Designing a minibinder against a growth arrest-specific protein 6-like target

The target is growth arrest-specific protein 6-like, from Orectolobiformes (carpet sharks and their relatives).

Target sequence: MAAFRSRDLVNESESQTGWGLTFEATIRPKKHSGLVMALLTSEYNPMVKLDFSLQDRHEHFRLDLGMNTVIEMAGPDRLCDGQQVIVRVSETEVRLQVGDQEARHAVDAGDFAVLKTAWFSRTSVLCLGGLPGVEKLGYSWFLYSGCMQDIRLQGEEVDFNLAWYKHDAISSHSCPASAPL
Starting minibinder, the first template: MKEYELTLKELKLIIIMLFEEGETKEQILKALAKYFKNVKDPELYEKAIKMVEKIHENGGTPEYLKKFRYDAN

Folding the sequences together gives this model.
Amino acid sequence: MAAFRSRDLVNESESQTGWGLTFEATIRPKKHSGLVMALLTSEYNPMVKLDFSLQDRHEHFRLDLGMNTVIEMAGPDRLCDGQQVIVRVSETEVRLQVGDQEARHAVDAGDFAVLKTAWFSRTSVLCLGGLPGVEKLGYSWFLYSGCMQDIRLQGEEVDFNLAWYKHDAISSHSCPASAPL
Amino acid sequence: MKEYELTLKELKLIIIMLFEEGETKEQILKALAKYFKNVKDPELYEKAIKMVEKIHENGGTPEYLKKFRYDAN
């Protein structure tokens, strides 16, 4: 798990016209559940949250966008073999892609407005692989375990050295060395 | 070891998440008791207990959790 201030990750030159959010990563989880990412307000309200869990013997992904927008989608076969995750949010639509699986949902205008406002206030927090401190309460089942690589927010590579909080559940340094299952 | 201590904002986030995932009030209070046995912060512990009880008293529903999440601190 790692937590980042969004202002440290992305250039300040973004246009508000036609703005949207894009998150990308390659995931190789060792477990059938975990948090991939969350983007939080300064008050730690989740604006975007992507997690997966085992349902009916198969991994299912849930994307929450604010209060009213939810995507639930079956994941691809062999999640552990490495799968590209793409989250794309526009004013009208949210798209979730995990490998060859894709789902789309209309975006609630209020949910998008909260996301955009928090983003341009430069106070949001990106969490990868877990929520800060969740392991301190003994809820490790929510932590992502395994490799996560090629992580991008707004097209910019996420540098783990910029994290203000880390827990050793995620390894971006060992991904090219193959994290065996 | 006491390297990182939870803040109120982190506790609120985690407590809401635990209710969303179906944890009971009793399970959450047990986890808090275990944490605060080693972290001596009675004011924060009391605030965490009050949050759990307030959510439980209001049914712990998805609708209430959304409202609770956006309440002013």
């Amino acid at each position: 798990m790692a937590a980042f201030r969004s202002r440290d990750l992305v250039n300040e030159s973004e246009s508000q016209t036609g703005w949207g959010l894009t998150f990308e990563a390659t995931i190789r989880p060792k477990k059938h559940s975990g948090l991939v990412m969350a983007l939080l307000t300064s008050e730690y309200n989740p604006m975007v949250k992507l997690d997966f869990s085992l349902q009916d013997r198969h991994e299912h992904f849930r994307l929450d966008l604010g209060m009213n927008t939810v995507i639930e989608m079956a994941g691809p076969d062999r999640l552990c073999d490495g799968q590209q995750v793409i989250v794309r949010v526009s004013e009208t639509e949210v798209r979730l892609q995990v490998g060859d699986q894709e789902a789309r949902h209309a975006v609630d205008a209020g949910d998008f407005a909260v996301l955009k406002t928090a983003w341009f206030s430069r106070t949001s927090v990106l969490c990868l692989g877990g929520l800060p401190g969740v392991e301190k309460l003994g809820y490790s089942w929510f932590l992502y375990s395994g490799c996560m690589q090629d992580i991008r927010l707004q097209g910019e590579e996420v540098d783990f050295n910029l994290a203000w909080y880390k827990h050793d559940a995620i390894s971006s340094h060992s991904c090219p060395a193959s994290a065996p299952l | 070891m006491k390297e990182y201590e939870l803040t109120l904002k982190e506790l609120k986030l985690i407590i809401i998440m635990l209710f969303e995932e179906g944890e009971t009030k009793e399970q959450i209070l047990k986890a808090l008791a275990k944490y605060f046995k080693n972290v001596k912060d009675p004011e924060l512990y009391e605030k965490a207990i009050k949050m759990v009880e307030k959510i439980h008293e209001n049914g712990g529903t998805p609708e209430y959790l959304k409202k609770f999440r956006y309440d002013a601190n």

Every structure and every effect on binding described here came from a prediction model and is best read as a reasonable guess, not a measurement.

The first design carried Y4→I/L6→Y/E23→Y, all in binder loops. Y4 had packed against the target's K136, W164 and Y165, L6 against G133 and L137, and E23 had hydrogen-bonded to Y139. The design underperformed the template in silico by a wide margin. The model gave no dependable placement for the new side chains, so their contacts cannot be read. One likely factor is that isoleucine at 4 gives up an aromatic ring that had lain against W164 and Y165. The template was unchanged.

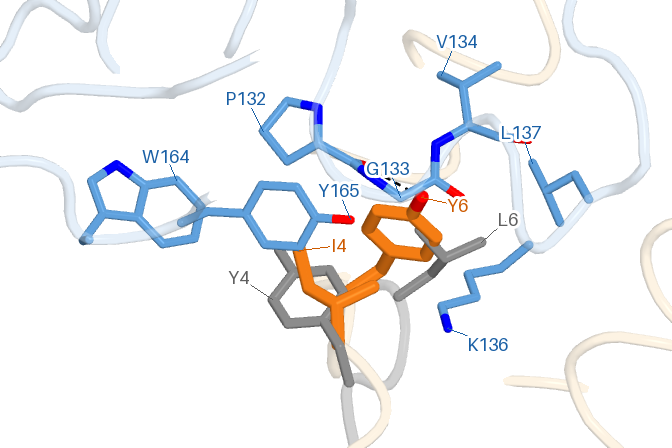
Binder substitutions Y4→I and L6→Y near target residues P132, G133, V134, K136, L137, W164 and Y165, with the old side chains gray, the new ones orange and the target's residues blue. Throughout, dashed lines are the polar contacts of just the one model drawn; the text goes by what most predictions agree on, which may be fewer bonds.

The second design carried I14→P/L18→E/N73→L. I14 and L18 sit on helix 1, where I14 had packed on the target's V134 and L137 and L18 on Y139. N73, at the chain's end, had no steady contact. In silico, this design fell far short of the template, and its pose was too uncertain to interpret. Proline inside a helix interrupts the backbone hydrogen bonding, which probably hurt. The template stayed in place.

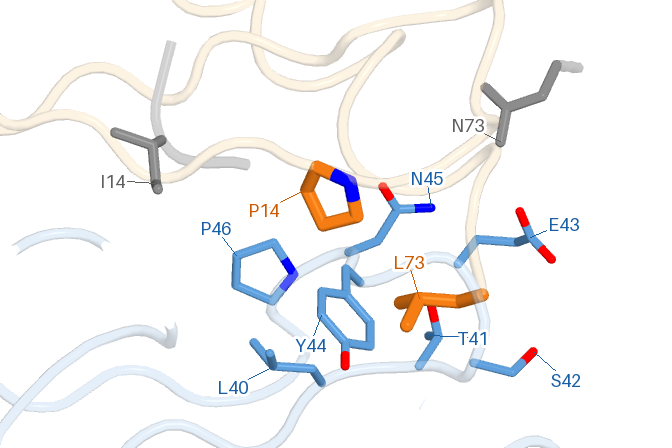
Binder substitutions I14→P and N73→L, laid onto the template's pose, with target residues L40 to P46.

Next came L18→M/E23→H/Y35→F/Y70→F. L18 and E23 had both met the target's Y139, E23 through a hydrogen bond. Y35 on helix 2 had packed on K136 and L137, and Y70 on helix 4 on N45 and M67. This combination underperformed in silico, though not as severely as the two before it. Again no reliable pose emerged. The two phenylalanines lack tyrosine's hydroxyl, but neither tyrosine had a listed hydrogen bond to lose, so the contacts leave the result unexplained. The template was kept.

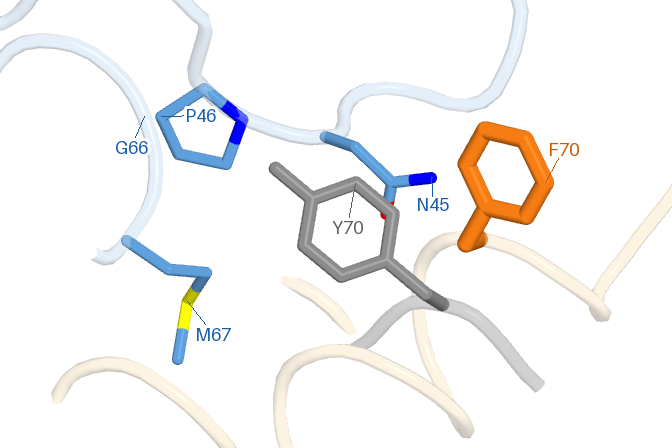
Binder substitution Y70→F near target residues N45, P46, G66 and M67.

The fourth design combined E10→D/L11→K/R69→Y. On helix 1, E10 had packed on the target's Y44, while L11 made only slight contact with L137. R69 on helix 4 had packed on P46. The result was a large in silico drop below the template, with the new side chains placed too loosely to describe. Lysine at 11 would put a charge close to greasy L137, a plausible part of the cost. The template did not change.

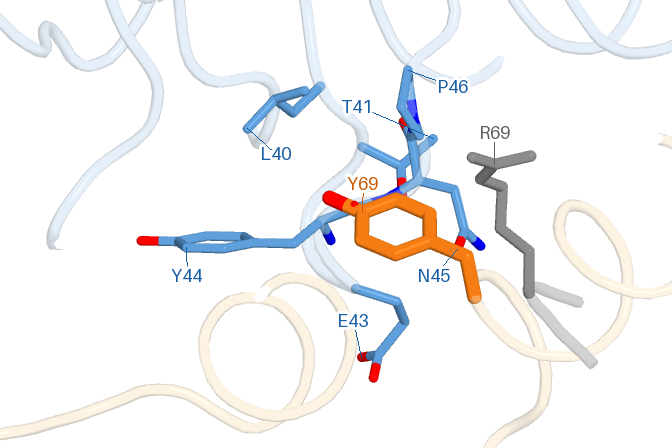
Binder substitution R69→Y, laid onto the template's pose, with target residues L40, T41, E43, Y44, N45 and P46.

The fifth design was L13→I/E21→L/R69→G. L13 had packed on the target's Y44, P46 and L131, E21 on W141, and R69 on P46. Measured against the template in silico, it underperformed heavily, and its interface could not be modelled with confidence. Glycine has no side chain to replace what R69 had laid on P46, which may have contributed. The template carried on as before.

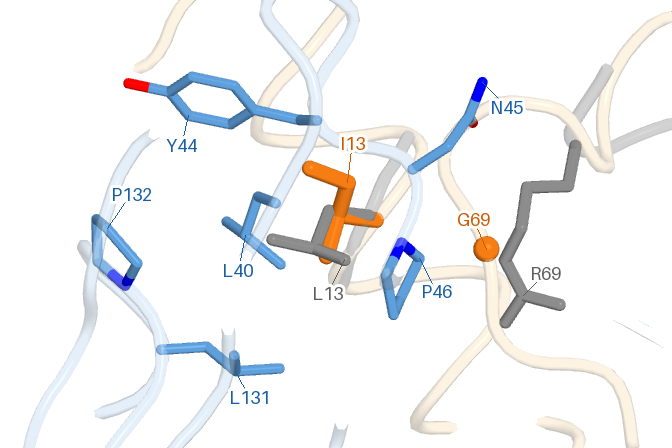
Binder substitutions L13→I and R69→G, laid onto the template's pose, with target residues L40, Y44, N45, P46, L131 and P132.

Then came K9→E/L11→F/L18→R/I28→L. K9 on helix 1 had hydrogen-bonded to the backbone of the target's S42 and packed on E43 and Y44. L18 had packed on Y139, and L11 and I28 had grazed L137 and Y139. The design underperformed by a wide margin in silico, and no contacts could be assigned. Glutamate at 9 would bring a negative charge near the target's negative E43, a likely source of repulsion. The template remained.

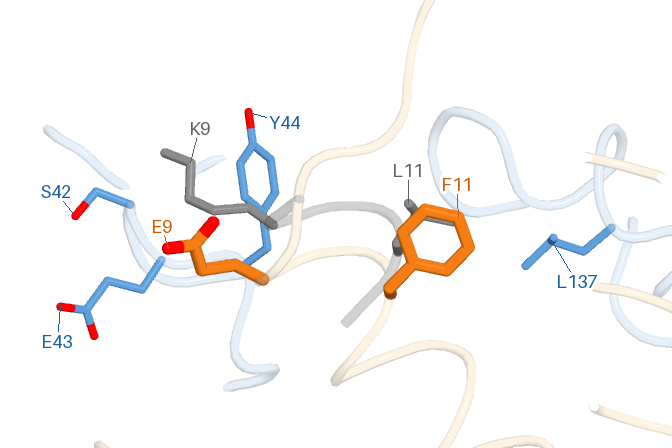
Binder substitutions K9→E and L11→F near target residues S42, E43, Y44 and L137.

The seventh design carried L8→A/E10→Q/A31→S. L8 had no steady contact, E10 packed on the target's Y44, and A31 on helix 2 packed on Y139. In silico it performed about level with the template. Q10 kept Y44, and S31 added a hydrogen bond to Y139. Elsewhere, K9 exchanged its hydrogen bond to the S42 backbone for a salt bridge with E43, while L13 reached L40 and L18 reached W141, but E23 lost its hydrogen bond to Y139. The gains and losses may roughly have cancelled. The template was not replaced.

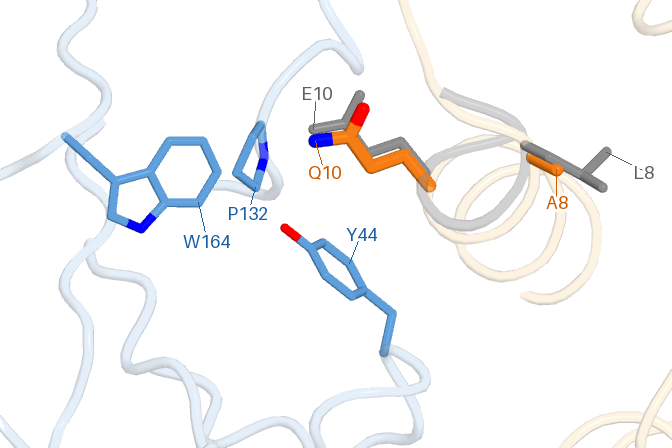
Binder substitutions E10→Q and L8→A near target residues Y44, P132 and W164.

The eighth design carried E10→Q/I14→F/M17→L/R69→M. From the template, E10 had packed on the target's Y44, I14 on V134 and L137, M17 on L131 and F142, and R69 on P46. This one outperformed the template in silico and became the new template. Q10 kept Y44 and gained a hydrogen bond to the backbone of P132. F14 now also touched L131 and G133, L17 kept F142 alone, and M69 spread over N45, P46 and M67. K9 formed a salt bridge with E43 in place of its bond to S42, and Q27's backbone bonded to Y139. A larger, greasier surface at 14 and 69 is a reasonable explanation, though the four changes were never separated.

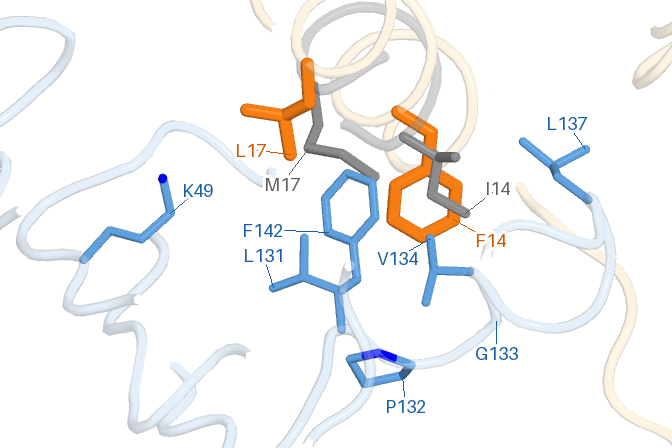
Binder substitutions I14→F and M17→L near target residues K49, L131, P132, G133, V134, L137 and F142.

On that template, the next design tried Y4→P/L13→V/F14→W. Y4 packed on the target's P132, G133, K136 and Y165, with its backbone bonded to K136. L13 packed on L40, Y44 and P46, and F14 on L131, G133, V134 and L137. In silico it underperformed by a wide margin. P4 kept only the backbone bond, and V13 only Y44. W14 gave up G133 but touched P132 and hydrogen-bonded to its backbone. The packing lost at 4 and 13 probably outweighed that new bond. The template held.

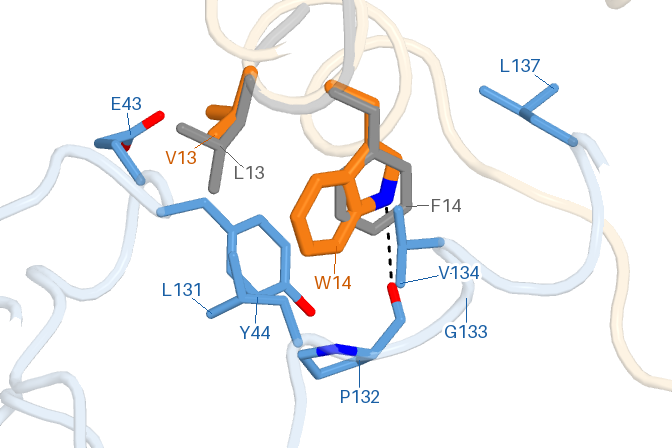
Binder substitutions F14→W and L13→V near target residues E43, Y44, L131, P132, G133, V134 and L137.

The tenth design carried Y4→H/L6→Y/Q27→F. Y4 had the contacts just described, L6 packed on the target's G133, K136 and L137, and Q27 on helix 2 bonded to Y139 through its backbone. The design underperformed the template in silico. H4 kept the backbone bond but packed only on Y165. Y6 gained hydrogen bonds to the backbones of G133 and V134 while losing K136, and F27 packed on Y139 without the former bond. The smaller ring at 4, with its narrower contact, may explain part of the loss. The template was retained.

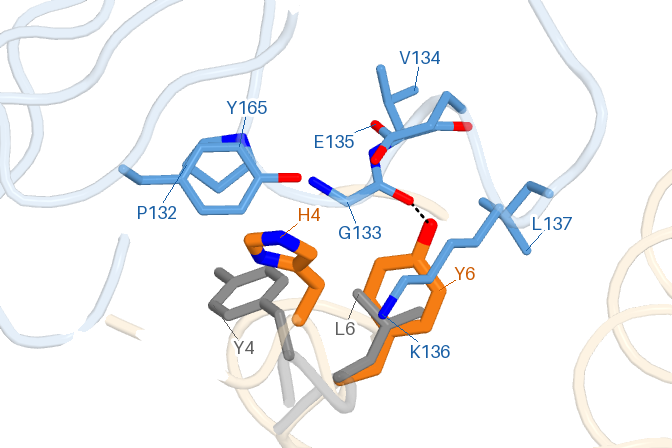
Binder substitutions Y4→H and L6→Y near target residues P132, G133, V134, E135, K136, L137 and Y165.

Next, M1→F/Y4→L/I28→V. M1 touched nothing steadily, Y4 held its four target residues and the backbone bond, and I28 grazed the target's Y139. In silico, this combination also came out behind the template. F1 still had no steady contact and V28 lost its slight one. L4 kept the backbone bond and Y165, but not P132, G133 or K136, and Q27's backbone bond to Y139 disappeared. Leucine's lack of an aromatic ring at 4 is a likely contributor. The template stood.

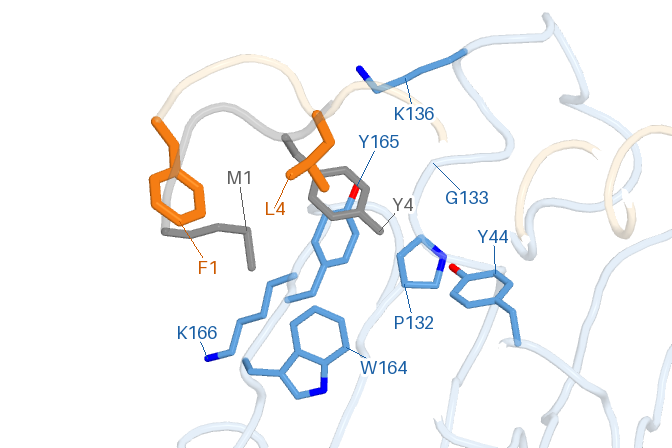
Binder substitutions Y4→L and M1→F near target residues Y44, P132, G133, K136, W164, Y165 and K166.

The twelfth design carried Y4→Q/E20→V/E21→T/E23→L. Besides Y4's contacts, the template had E20 grazing the target's M67, E21 in a salt bridge with R62 and packed on W141, and E23 hydrogen-bonded to Y139. The predicted outcome was much poorer than the template's, without a trustworthy pose. Uncharged threonine cannot form the salt bridge to R62, which is one probable cost among several. The template was untouched.

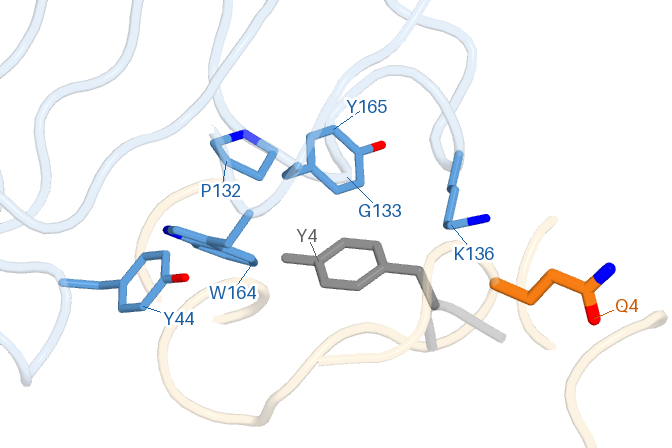
Binder substitution Y4→Q, laid onto the template's pose, with target residues Y44, P132, G133, K136, W164 and Y165.

The thirteenth was Y4→G/L13→N/E20→Y/E23→F, altering the same Y4, E20 and E23 contacts together with L13's packing on the target's L40, Y44 and P46. It underperformed in silico by a wide margin, and its contacts could not be resolved. Polar asparagine is a poor match for L40 and P46, so position 13 may share the blame. The template continued.

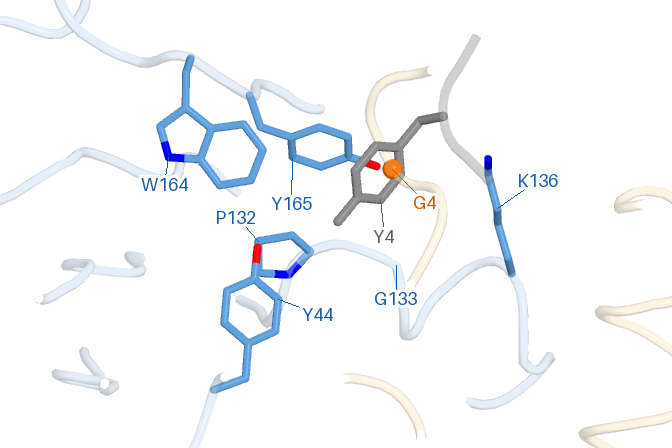
Binder substitution Y4→G near target residues Y44, P132, G133, K136, W164 and Y165.

The next design carried E21→V/A31→F/Y70→Q. E21 held the target's R62 and W141, A31 packed on Y139, and Y70 on N45 and M67. It underperformed in silico. V21 packed on Y139, W141 and F142 but had no salt bridge. F31 still met Y139, Q70 only brushed M67, and Q27's backbone bond was lost. Losing the aromatic ring at 70 probably weakened that edge. The template stayed the same.

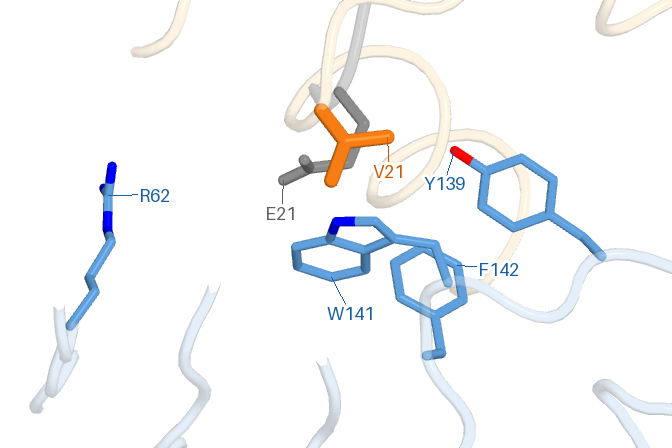
Binder substitution E21→V near target residues R62, Y139, W141 and F142.

The fifteenth design carried L18→A/E20→Q/E21→K, all on helix 1. L18 packed on the target's Y139 and W141, E20 grazed M67, and E21 held R62 and W141. In silico the design outperformed the template and took its place. A18 kept Y139, Q20 still grazed M67, and K21 packed on W141 without the salt bridge. Y4 lost its backbone bond to K136, and E23 lost its contacts with Y139. With fewer of these contacts than before, the list does not explain the gain.

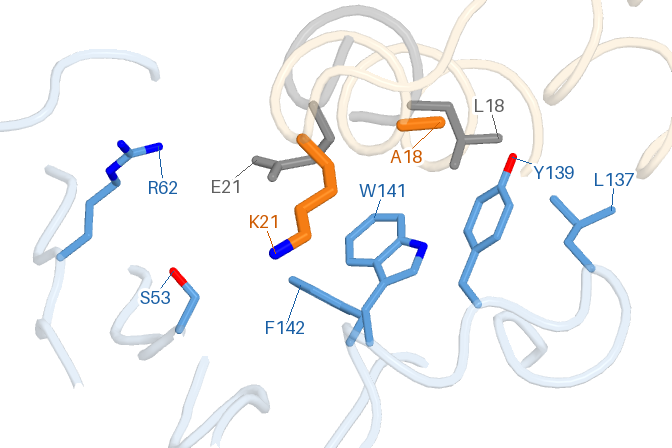
Binder substitutions L18→A and E21→K near target residues S53, R62, L137, Y139, W141 and F142.

From this template came F14→I/A18→L/K21→E, which restored three earlier residues. F14 packed on the target's L131, G133, V134 and L137, A18 on Y139, and K21 on W141. The design underperformed in silico. I14 kept only V134 and L137. L18 regained W141, E21 regained its salt bridge with R62, and Q27 its backbone bond to Y139. E23 moved from W141 back to Y139, L6 lost K136, and Q10 lost its bond to the P132 backbone. The smaller side chain at 14 may have cost more than the regained contacts gave. The template was kept.

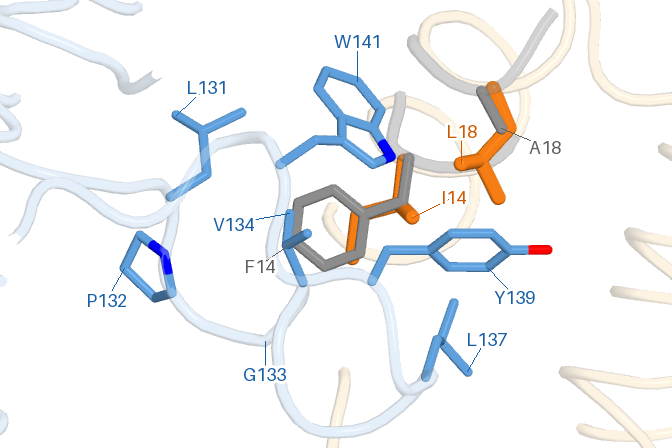
Binder substitutions F14→I and A18→L near target residues L131, P132, G133, V134, L137, Y139 and W141.

The seventeenth design carried Y4→F/K21→V/E23→W. Y4 packed on the target's G133, K136 and Y165, K21 on W141, and E23 both packed on and hydrogen-bonded to W141. In silico, it trailed the template by a wide margin. F4 kept all three residues and added P132, and V21 kept W141. W23 packed on Y139 instead, and L6 lost K136. The hydrogen bond lost at 23 may matter, but these contacts do not account for so large a drop. The template was not updated.

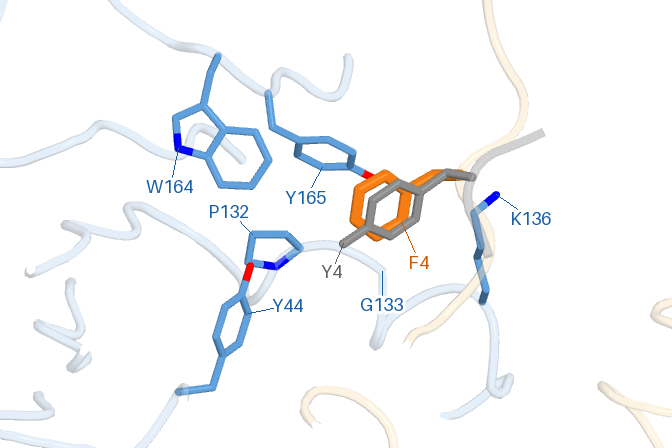
Binder substitution Y4→F near target residues Y44, P132, G133, K136, W164 and Y165.

The eighteenth design carried K2→S/T7→S/A31→S. K2 and T7, in the loop before helix 1, had no steady contact, and A31 only grazed the target's L137 and Y139. It outperformed the template in silico and replaced it. The three serines left those direct contacts as they were, but backbone bonds appeared from Y4 to K136 and from F14 to Y139. Why these changes should produce them is not clear from the contacts.

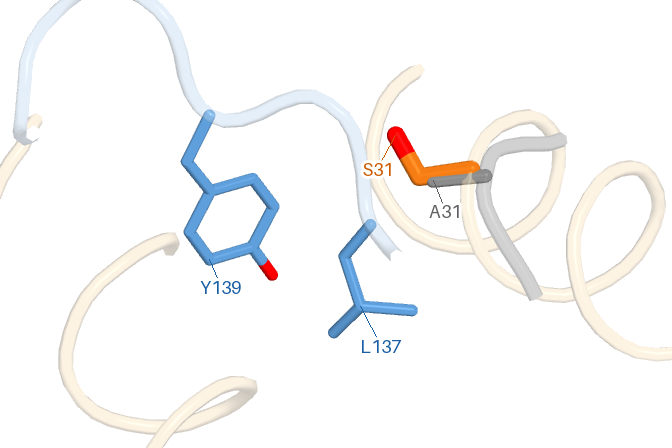
Binder substitution A31→S near target residues L137 and Y139.

That last template was the best design overall, and it far outperformed the starting one in silico.

Final design: MSEYELSLKQLKLFIILAFQKGETKEQILKSLAKYFKNVKDPELYEKAIKMVEKIHENGGTPEYLKKFMYDAN

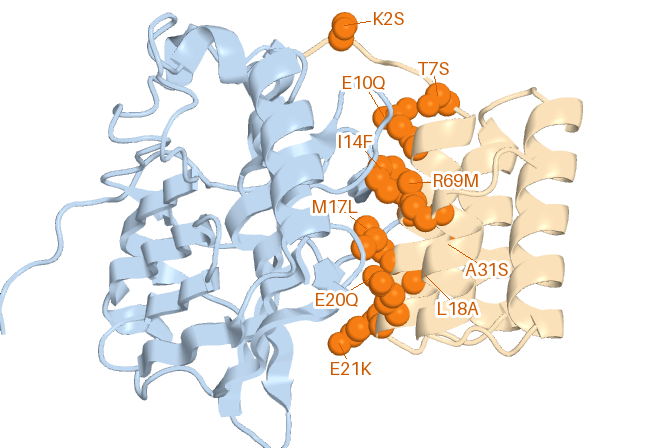
The whole final complex, with the target pale blue, the binder pale orange and the side chains that differ from the start shown as orange spheres.

The predictions favor a binder that lays helix 1 and its preceding loop along the target's 131–137 stretch, with helix 4 covering N45, P46 and M67. Because substitutions were always made in groups, each lesson is a tendency and not an isolated effect.

Position 4 favors tyrosine: all seven replacements, even phenylalanine, came in designs that underperformed. In the final model Y4 packs on P132, G133 and Y165 and hydrogen-bonds to the backbones of P132 and G133. Position 14 favors phenylalanine, since designs with proline, tryptophan or a return to isoleucine did worse. Position 13 favors leucine over isoleucine, valine or asparagine. Leucine at 6 and tyrosine at 35 and 70 are also worth keeping.

Near E43, a positive lysine at 9 suits the target, and glutamate there is best avoided. Glutamine at 10 is well supported beside Y44. At 69, methionine appeared in a design that gained, while tyrosine and glycine appeared in ones that lost. Around Y139 and W141, a small alanine at 18 and a lysine at 21 came with a gain, whereas bulkier or charged residues at 18, and leucine, valine or threonine at 21, did not. Glutamate at 23 is the safer choice, as every replacement tried there came in a design that underperformed.